Engineer: The target is cAMP phosphodiesterase from Synechococcus sp. KORDI-100.

Target sequence: MVNAQAQPAKTKPATNVELNTYLQISAVTFCVARTSGLDFRKSMQVALAGVGNVIFSKHGGVVAGNPKPLTEQQFASNTALNVVSGALRGCPKQVPAKQKEEFNKFLEEAKKSGG

Starting minibinder: MSEERKKEVIPEVVKELKENGLLEFYDEFKDLLKDFEEQYENNPEYQTDLGKPVLPILDIIYEAMEELKKKEQ

Co-folded model of the target and the binder:
Amino acid sequence: MVNAQAQPAKTKPATNVELNTYLQISAVTFCVARTSGLDFRKSMQVALAGVGNVIFSKHGGVVAGNPKPLTEQQFASNTALNVVSGALRGCPKQVPAKQKEEFNKFLEEAKKSGG
Amino acid sequence: MSEERKKEVIPEVVKELKENGLLEFYDEFKDLLKDFEEQYENNPEYQTDLGKPVLPILDIIYEAMEELKKKEQ
């Protein structure tokens, strides 16, 4: 379990600027964990735990553009995609070939849909 | 995490912080680190095999930000 304690509904939602900052920090956290010897799964979990603590404890799981708190699953899914994207820019060698291929397939399918 | 491993990692983190302009977020990162330290000290769930590596990793990022500030004067 990523350590997210339930927070009061009266916390302030994260702004888009704050969210972008947290996502950039999460990608760096992943890269550092990989360089430190953790495997892909553990490195992703570390990255999600660090930023997840702030999102859920300070912001109640609420981010700009979404009035309901994110579930832990929604947070993990959205953040993991952003972490891989950021890692491919900042530490591409730390992203295993399988995950790189899966991310590229996601982007290709998104282009066809957005098209 | 050993001090020797930190020494190997910090230069790479400094480079990434500089290339991505992340020193702009120094204050936000300090808040994140402080919040996690408080949870780590007060919540046993943070002291699991998943939680234990988080604080040392965040400390490395903080040290790299301090190093980047020194290099940019």

Analyst: Every structure and outcome here is a computed prediction, not a measurement.

Engineer: The first trial changes the binder's aspartate 31 to glutamate, glutamine 39 to asparagine and proline 53 to leucine. Would this variant outcompete the starting design?

Analyst: Plausibly yes, by a wide margin, so it becomes the running best. In helix 2, Glu31 keeps the salt bridge to target Lys58, and Asn39 hydrogen-bonds to target Asn53, which glutamine only grazed. In helix 3, Leu53 merely brushes target Val46, where proline packed. The new bond may help, but no mutation is isolated.

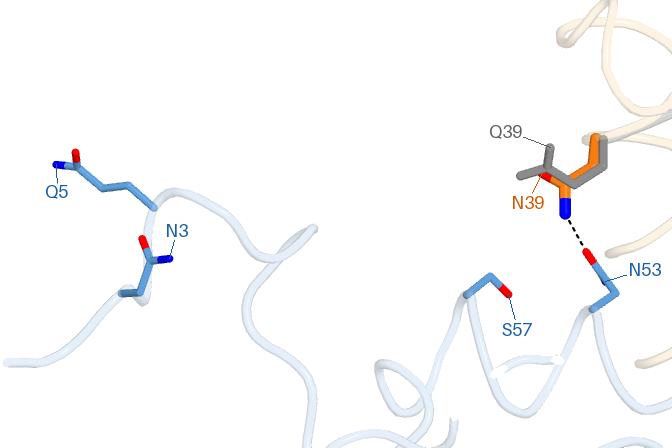
Glutamine 39 to asparagine near target Asn53 and Ser57, with the old side chain gray, the new one orange and target residues blue. Throughout, dashed lines are the polar contacts of just the one model drawn; the description keeps to bonds found in a majority of the models.

Engineer: How does predicted affinity change with glutamate 12 to glutamine, glutamate 28 to tyrosine and isoleucine 61 to serine?

Analyst: It falls sharply. Gln12 still meets target Thr35, and Tyr28 adds target Ile25. But Ser61, in helix 3, keeps only target Val32, losing Thr29. A small polar side chain probably covers that patch poorly.

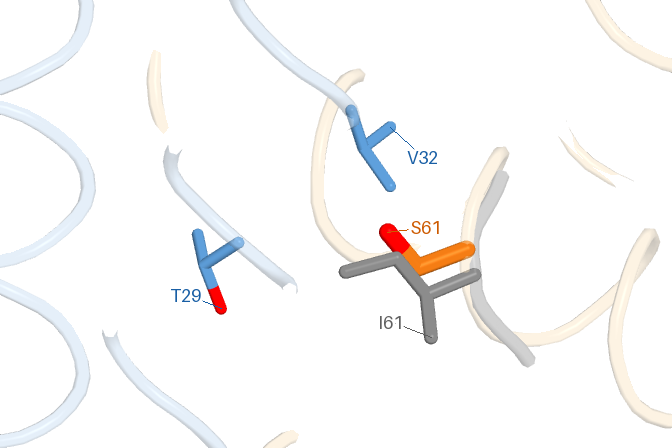
Isoleucine 61 to serine, beside target Thr29 and Val32.

Engineer: Is valine 13 to proline with asparagine 39 to aspartate stronger, weaker or unchanged?

Analyst: Much weaker in prediction, with no reliable pose. Val13 packed against target Val32, and proline could disrupt helix 1 there. Aspartate also puts a charge where Asn39 bonded to target Asn53. Either could be responsible.

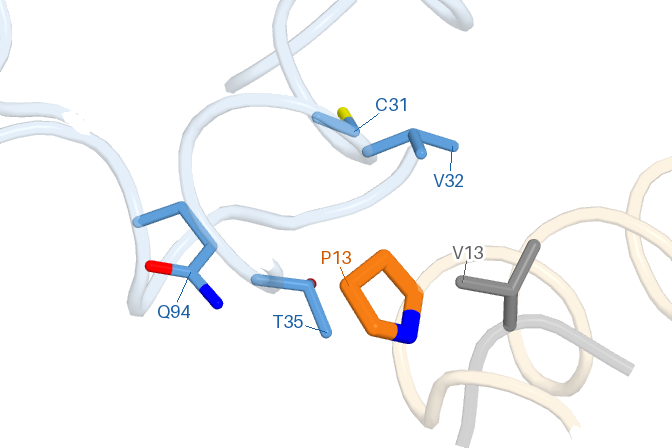
Valine 13 to proline, overlaid on the earlier design's pose near target Val32 and Thr35.

Engineer: What happens to binding with phenylalanine 29 to tryptophan?

Analyst: It is predicted to decrease greatly. Both rings pack from helix 2 against target Ile25, so the contacts don't explain it. Tryptophan may simply be too bulky.

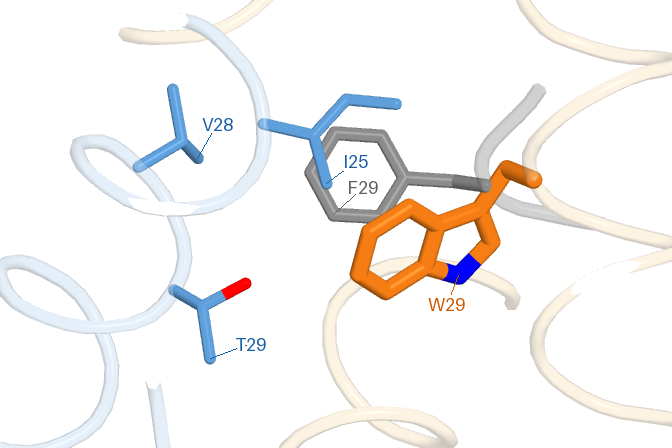
Phenylalanine 29 to tryptophan, near target Ile25, Val28 and Thr29.

Engineer: Do asparagine 39 to leucine, tyrosine 46 to arginine and leucine 50 to histidine make the binder stick better?

Analyst: No, predicted binding is far worse. Leu39 and the loop residue Arg46 both lack their predecessors' hydrogen bonds to target Asn53. His50, in helix 3, keeps target Gln45 but loses Val46 and Ala49. Polar and nonpolar losses probably both matter.

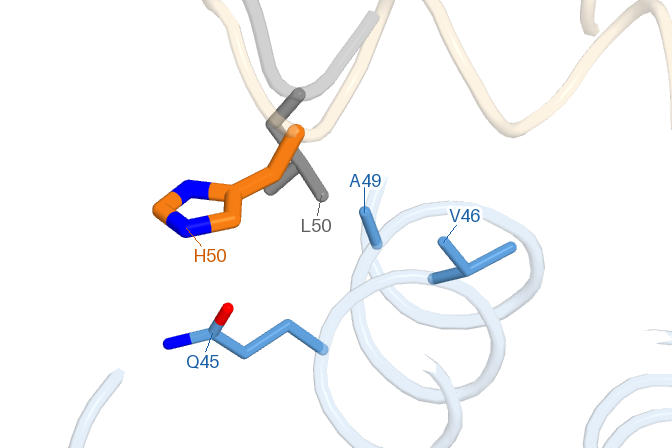
Leucine 50 to histidine, beside target Gln45, Val46 and Ala49.

Engineer: Would valine 9 to proline, glutamate 16 to lysine and asparagine 20 to glutamine outcompete the running best?

Analyst: No, that variant would plausibly lose heavily. All lie in helix 1, and the pose shifts. Pro9 leaves target Ser36, and Lys16 lacks glutamate's hydrogen bond to target Thr35. Gln20 bonds to target Arg89 instead of Gly90. Binder Arg5, Glu12 and Val13 also lose contacts, suggesting a dislodged helix.

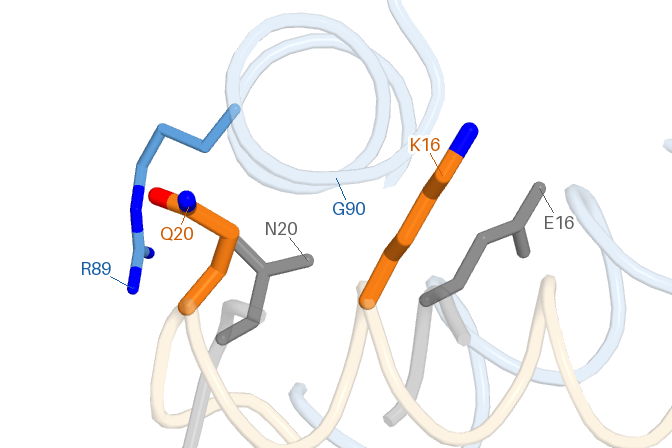
Asparagine 20 to glutamine and glutamate 16 to lysine near target Arg89 and Gly90, with the old binder overlaid on the new pose.

Engineer: Describe the effect of leucine 50 to glutamine on predicted affinity.

Analyst: It drops steeply. Glutamine gains a hydrogen bond to the backbone of target Gln45 but gives up Val46 and Ala49. That bond apparently cannot replace hydrophobic packing.

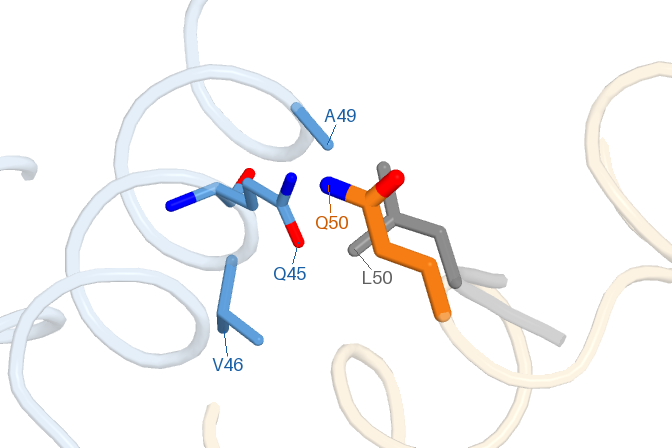
Leucine 50 to glutamine, beside target Gln45, Val46 and Ala49.

Engineer: Sort glutamate 28 to serine, phenylalanine 29 to proline and leucine 58 to tyrosine: stronger, weaker or no change?

Analyst: Weaker, as modelled. Tyr58, in helix 3, packs on target Thr29, which leucine hardly reached. But Ser28 and Pro29 lose target Thr21 and Ile25 respectively, the pose moves, and binder Glu31 loses its salt bridge. Proline may distort helix 2.

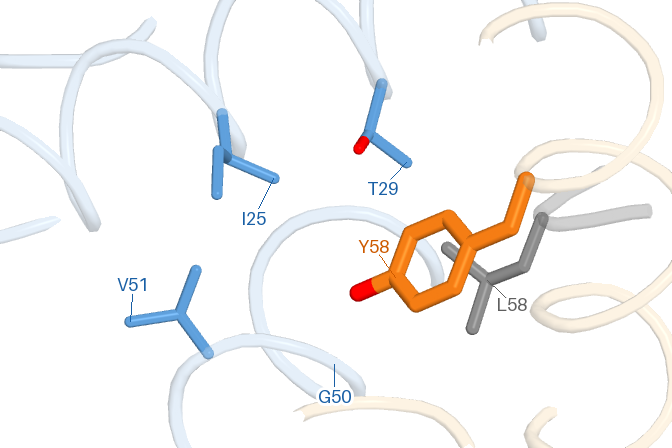
Leucine 58 to tyrosine, near target Ile25 and Thr29.

Engineer: Suppose we introduce valine 54 to phenylalanine. What happens?

Analyst: Predicted binding decreases sharply. The ring, on helix 3, retains target Val46 and reaches Gly50, but binder Phe36 loses its own contact with that glycine. This suggests crowding where valine fits.

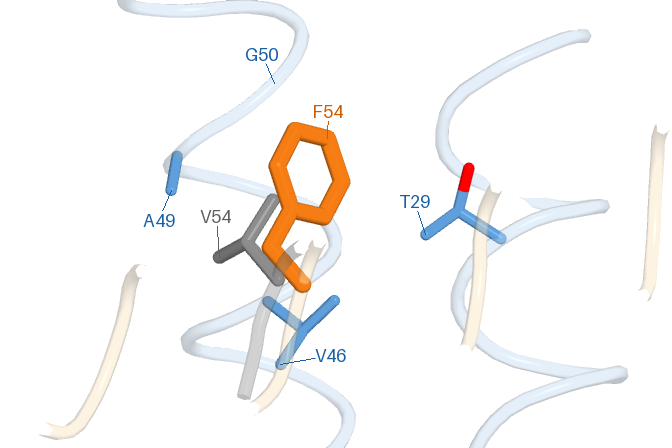
Valine 54 to phenylalanine, near target Val46 and Gly50.

Engineer: Does leucine 50 to isoleucine improve binding?

Analyst: Yes, predicted binding improves, making this the running best. Isoleucine keeps target Gln45 and Val46 while dropping Ala49. Binder Leu53 now packs against target Leu38, and binder Leu22 against target Ile25. The different branching may seat the binder better while staying hydrophobic.

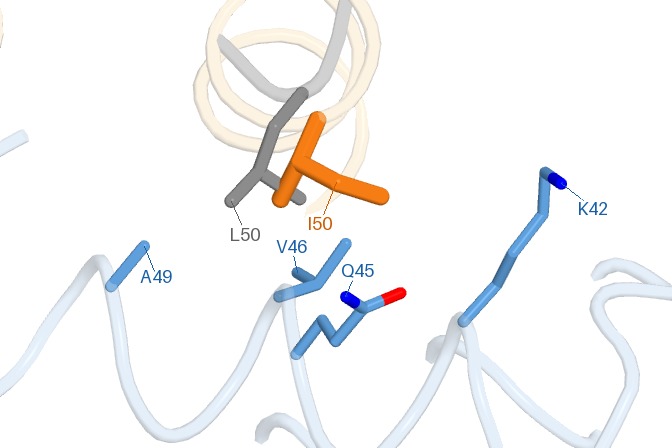
Leucine 50 to isoleucine, beside target Gln45, Val46 and Ala49.

Engineer: Would isoleucine 50 to tyrosine with isoleucine 57 to leucine beat the running best?

Analyst: No, it would plausibly lose by far, and no trustworthy pose emerges. Ile57, in helix 3, sat among target Val32, Ala33, Leu38 and Val46. Leucine may fit that hydrophobic cluster poorly, or tyrosine may be too large at position 50.

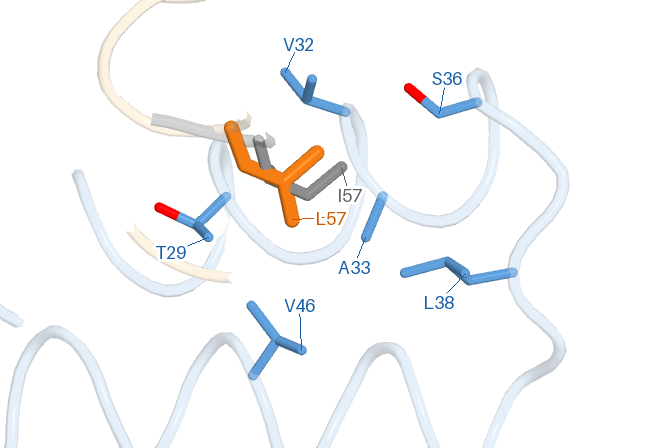
Isoleucine 57 to leucine, among target Val32, Ala33, Leu38 and Val46.

Engineer: What do methionine 1 to glutamine and isoleucine 57 to serine do to predicted affinity?

Analyst: It plunges, again without a dependable pose. The terminal Met1 only skimmed target Ser36, so the likelier cause is small, polar serine leaving the hydrophobic cluster unfilled.

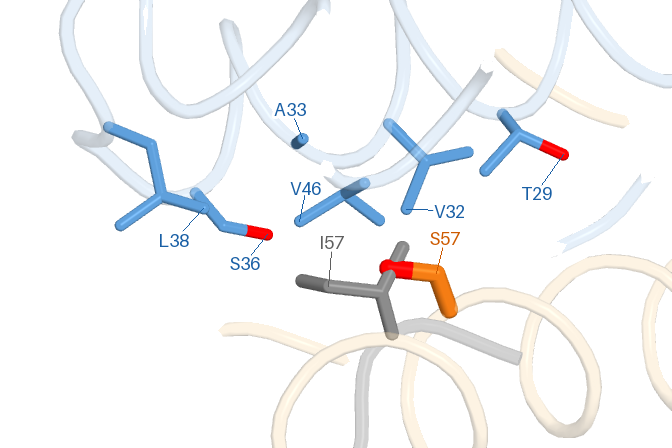
Isoleucine 57 to serine, among target Val32, Ala33, Leu38 and Val46.

Engineer: Which bin takes leucine 32 to histidine, isoleucine 50 to leucine and isoleucine 57 to valine: stronger, weaker or unchanged?

Analyst: Much weaker, by prediction. His32, in helix 2, hydrogen-bonds to the backbone of target Gly50 but loses Ile25 and Val51. Val57 trades target Leu38 for Thr29, and Leu50 regains target Ala49 but undoes the earlier improvement. Reduced hydrophobic packing is a plausible cause.

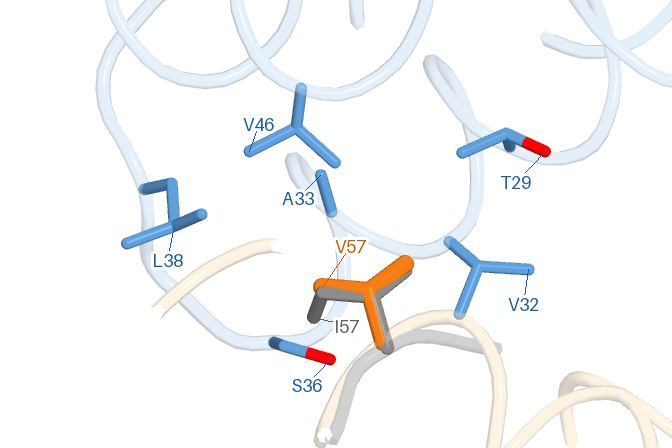
Isoleucine 57 to valine, near target Thr29, Val32, Leu38 and Val46.

Engineer: What happens with glutamate 24 to isoleucine and glutamate 28 to aspartate?

Analyst: Predicted binding increases, and this becomes the running best. Position 24, in helix 2, has no stable target contact either way. Asp28 keeps target Thr21 and adds Ile25, while binder Phe25 gains target Ile25 and Phe29 gains target Val28. Some other contacts lapse. Helix 2 may settle better, though neither mutation can be credited alone.

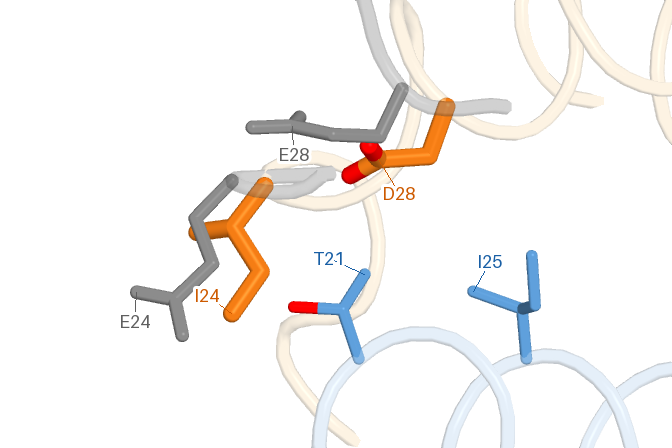
Glutamate 28 to aspartate and glutamate 24 to isoleucine, with target Thr21 and Ile25.

Engineer: Do leucine 22 to asparagine and isoleucine 60 to leucine tighten binding?

Analyst: No, it is predicted to be far worse. Leu60, in helix 3, packs on target Val32, which isoleucine only brushed. But Asn22 loses target Val28, and its helix 2 neighbours Phe25, Asp28 and Phe29 each shed contacts. Leu22 may help position that stretch.

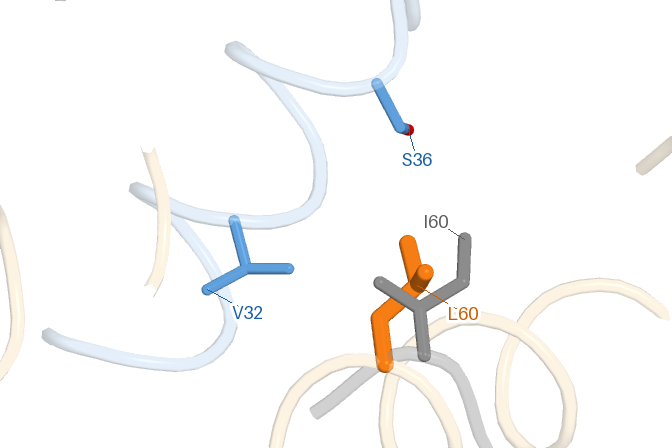
Isoleucine 60 to leucine, near target Val32 and Ser36.

Engineer: Would asparagine 39 to alanine with leucine 53 to phenylalanine outcompete the running best?

Analyst: No, plausibly it would fall far behind. Phe53 packs against target Lys42, which leucine grazed, but alanine cannot make the side-chain hydrogen bond to target Asn53. That loss may matter, although the ring could also be at fault.

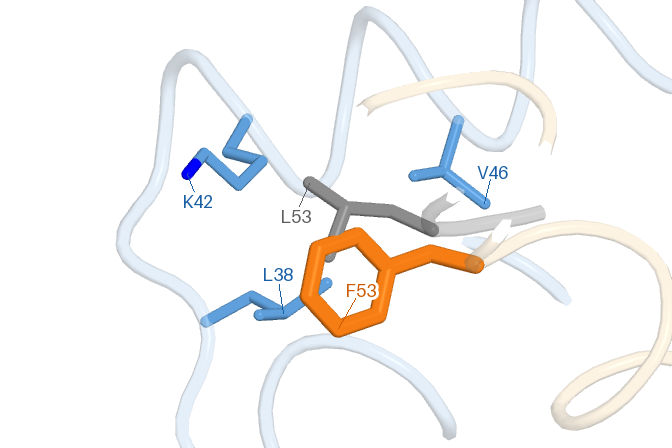
Leucine 53 to phenylalanine, near target Leu38, Lys42 and Val46.

Engineer: How does predicted affinity respond to leucine 23 to phenylalanine?

Analyst: It falls a long way. Neither side chain steadily touches the target, so direct contacts offer no explanation. Binder Phe25 and Asp28 both lose target Ile25, hinting at an indirect disturbance of helix 2.

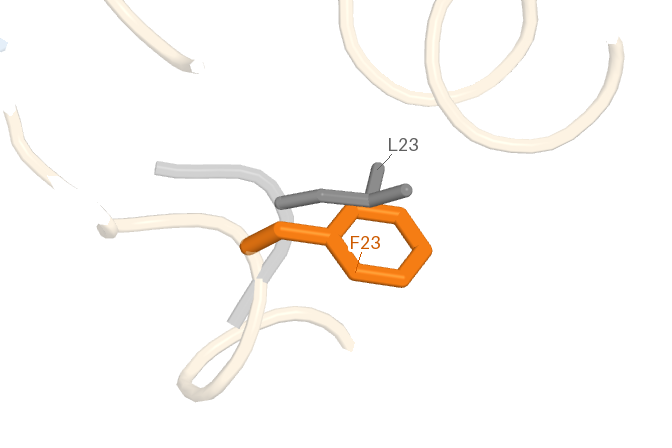
Leucine 23 to phenylalanine, with no target residue close enough to draw.

Engineer: Which design is best overall?

Analyst: The one carrying glutamate 24 to isoleucine, glutamate 28 to aspartate, aspartate 31 to glutamate, glutamine 39 to asparagine, leucine 50 to isoleucine and proline 53 to leucine. It is predicted to bind far better than the start, with a confidently modelled interface.

Its sequence: MSEERKKEVIPEVVKELKENGLLIFYDDFKELLKDFEENYENNPEYQTDIGKLVLPILDIIYEAMEELKKKEQ

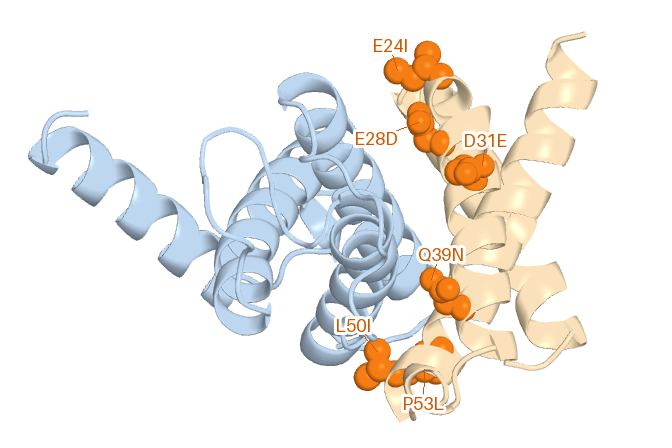
The final complex, with the target pale blue, the binder pale orange and side chains that differ from the start as orange spheres.

Engineer: What does this target want from a binder?

Analyst: The predictions favor closely fitted hydrophobic side chains. Binder Ile50, Val54, Ile57 and Ile61 cover the target surface around Val32, Leu38 and Val46, with Val13 joining from helix 1. Leu22, Phe25 and Phe29 cover target Ile25 and Val28.

They also favor keeping polar partners: Asn39 and Tyr46 for target Asn53, acidic Glu31 and Asp35 for target Lys58, and Arg5 and Glu16 for target Ser36 and Thr35. That evidence comes from modelled contacts and combined mutations, so it is less direct.

Single mutations argue against larger rings at binder positions 23, 29 and 54, and against glutamine at 50. Combined trials also discourage new prolines within helices and polar replacements for packing residues, even when they add a hydrogen bond.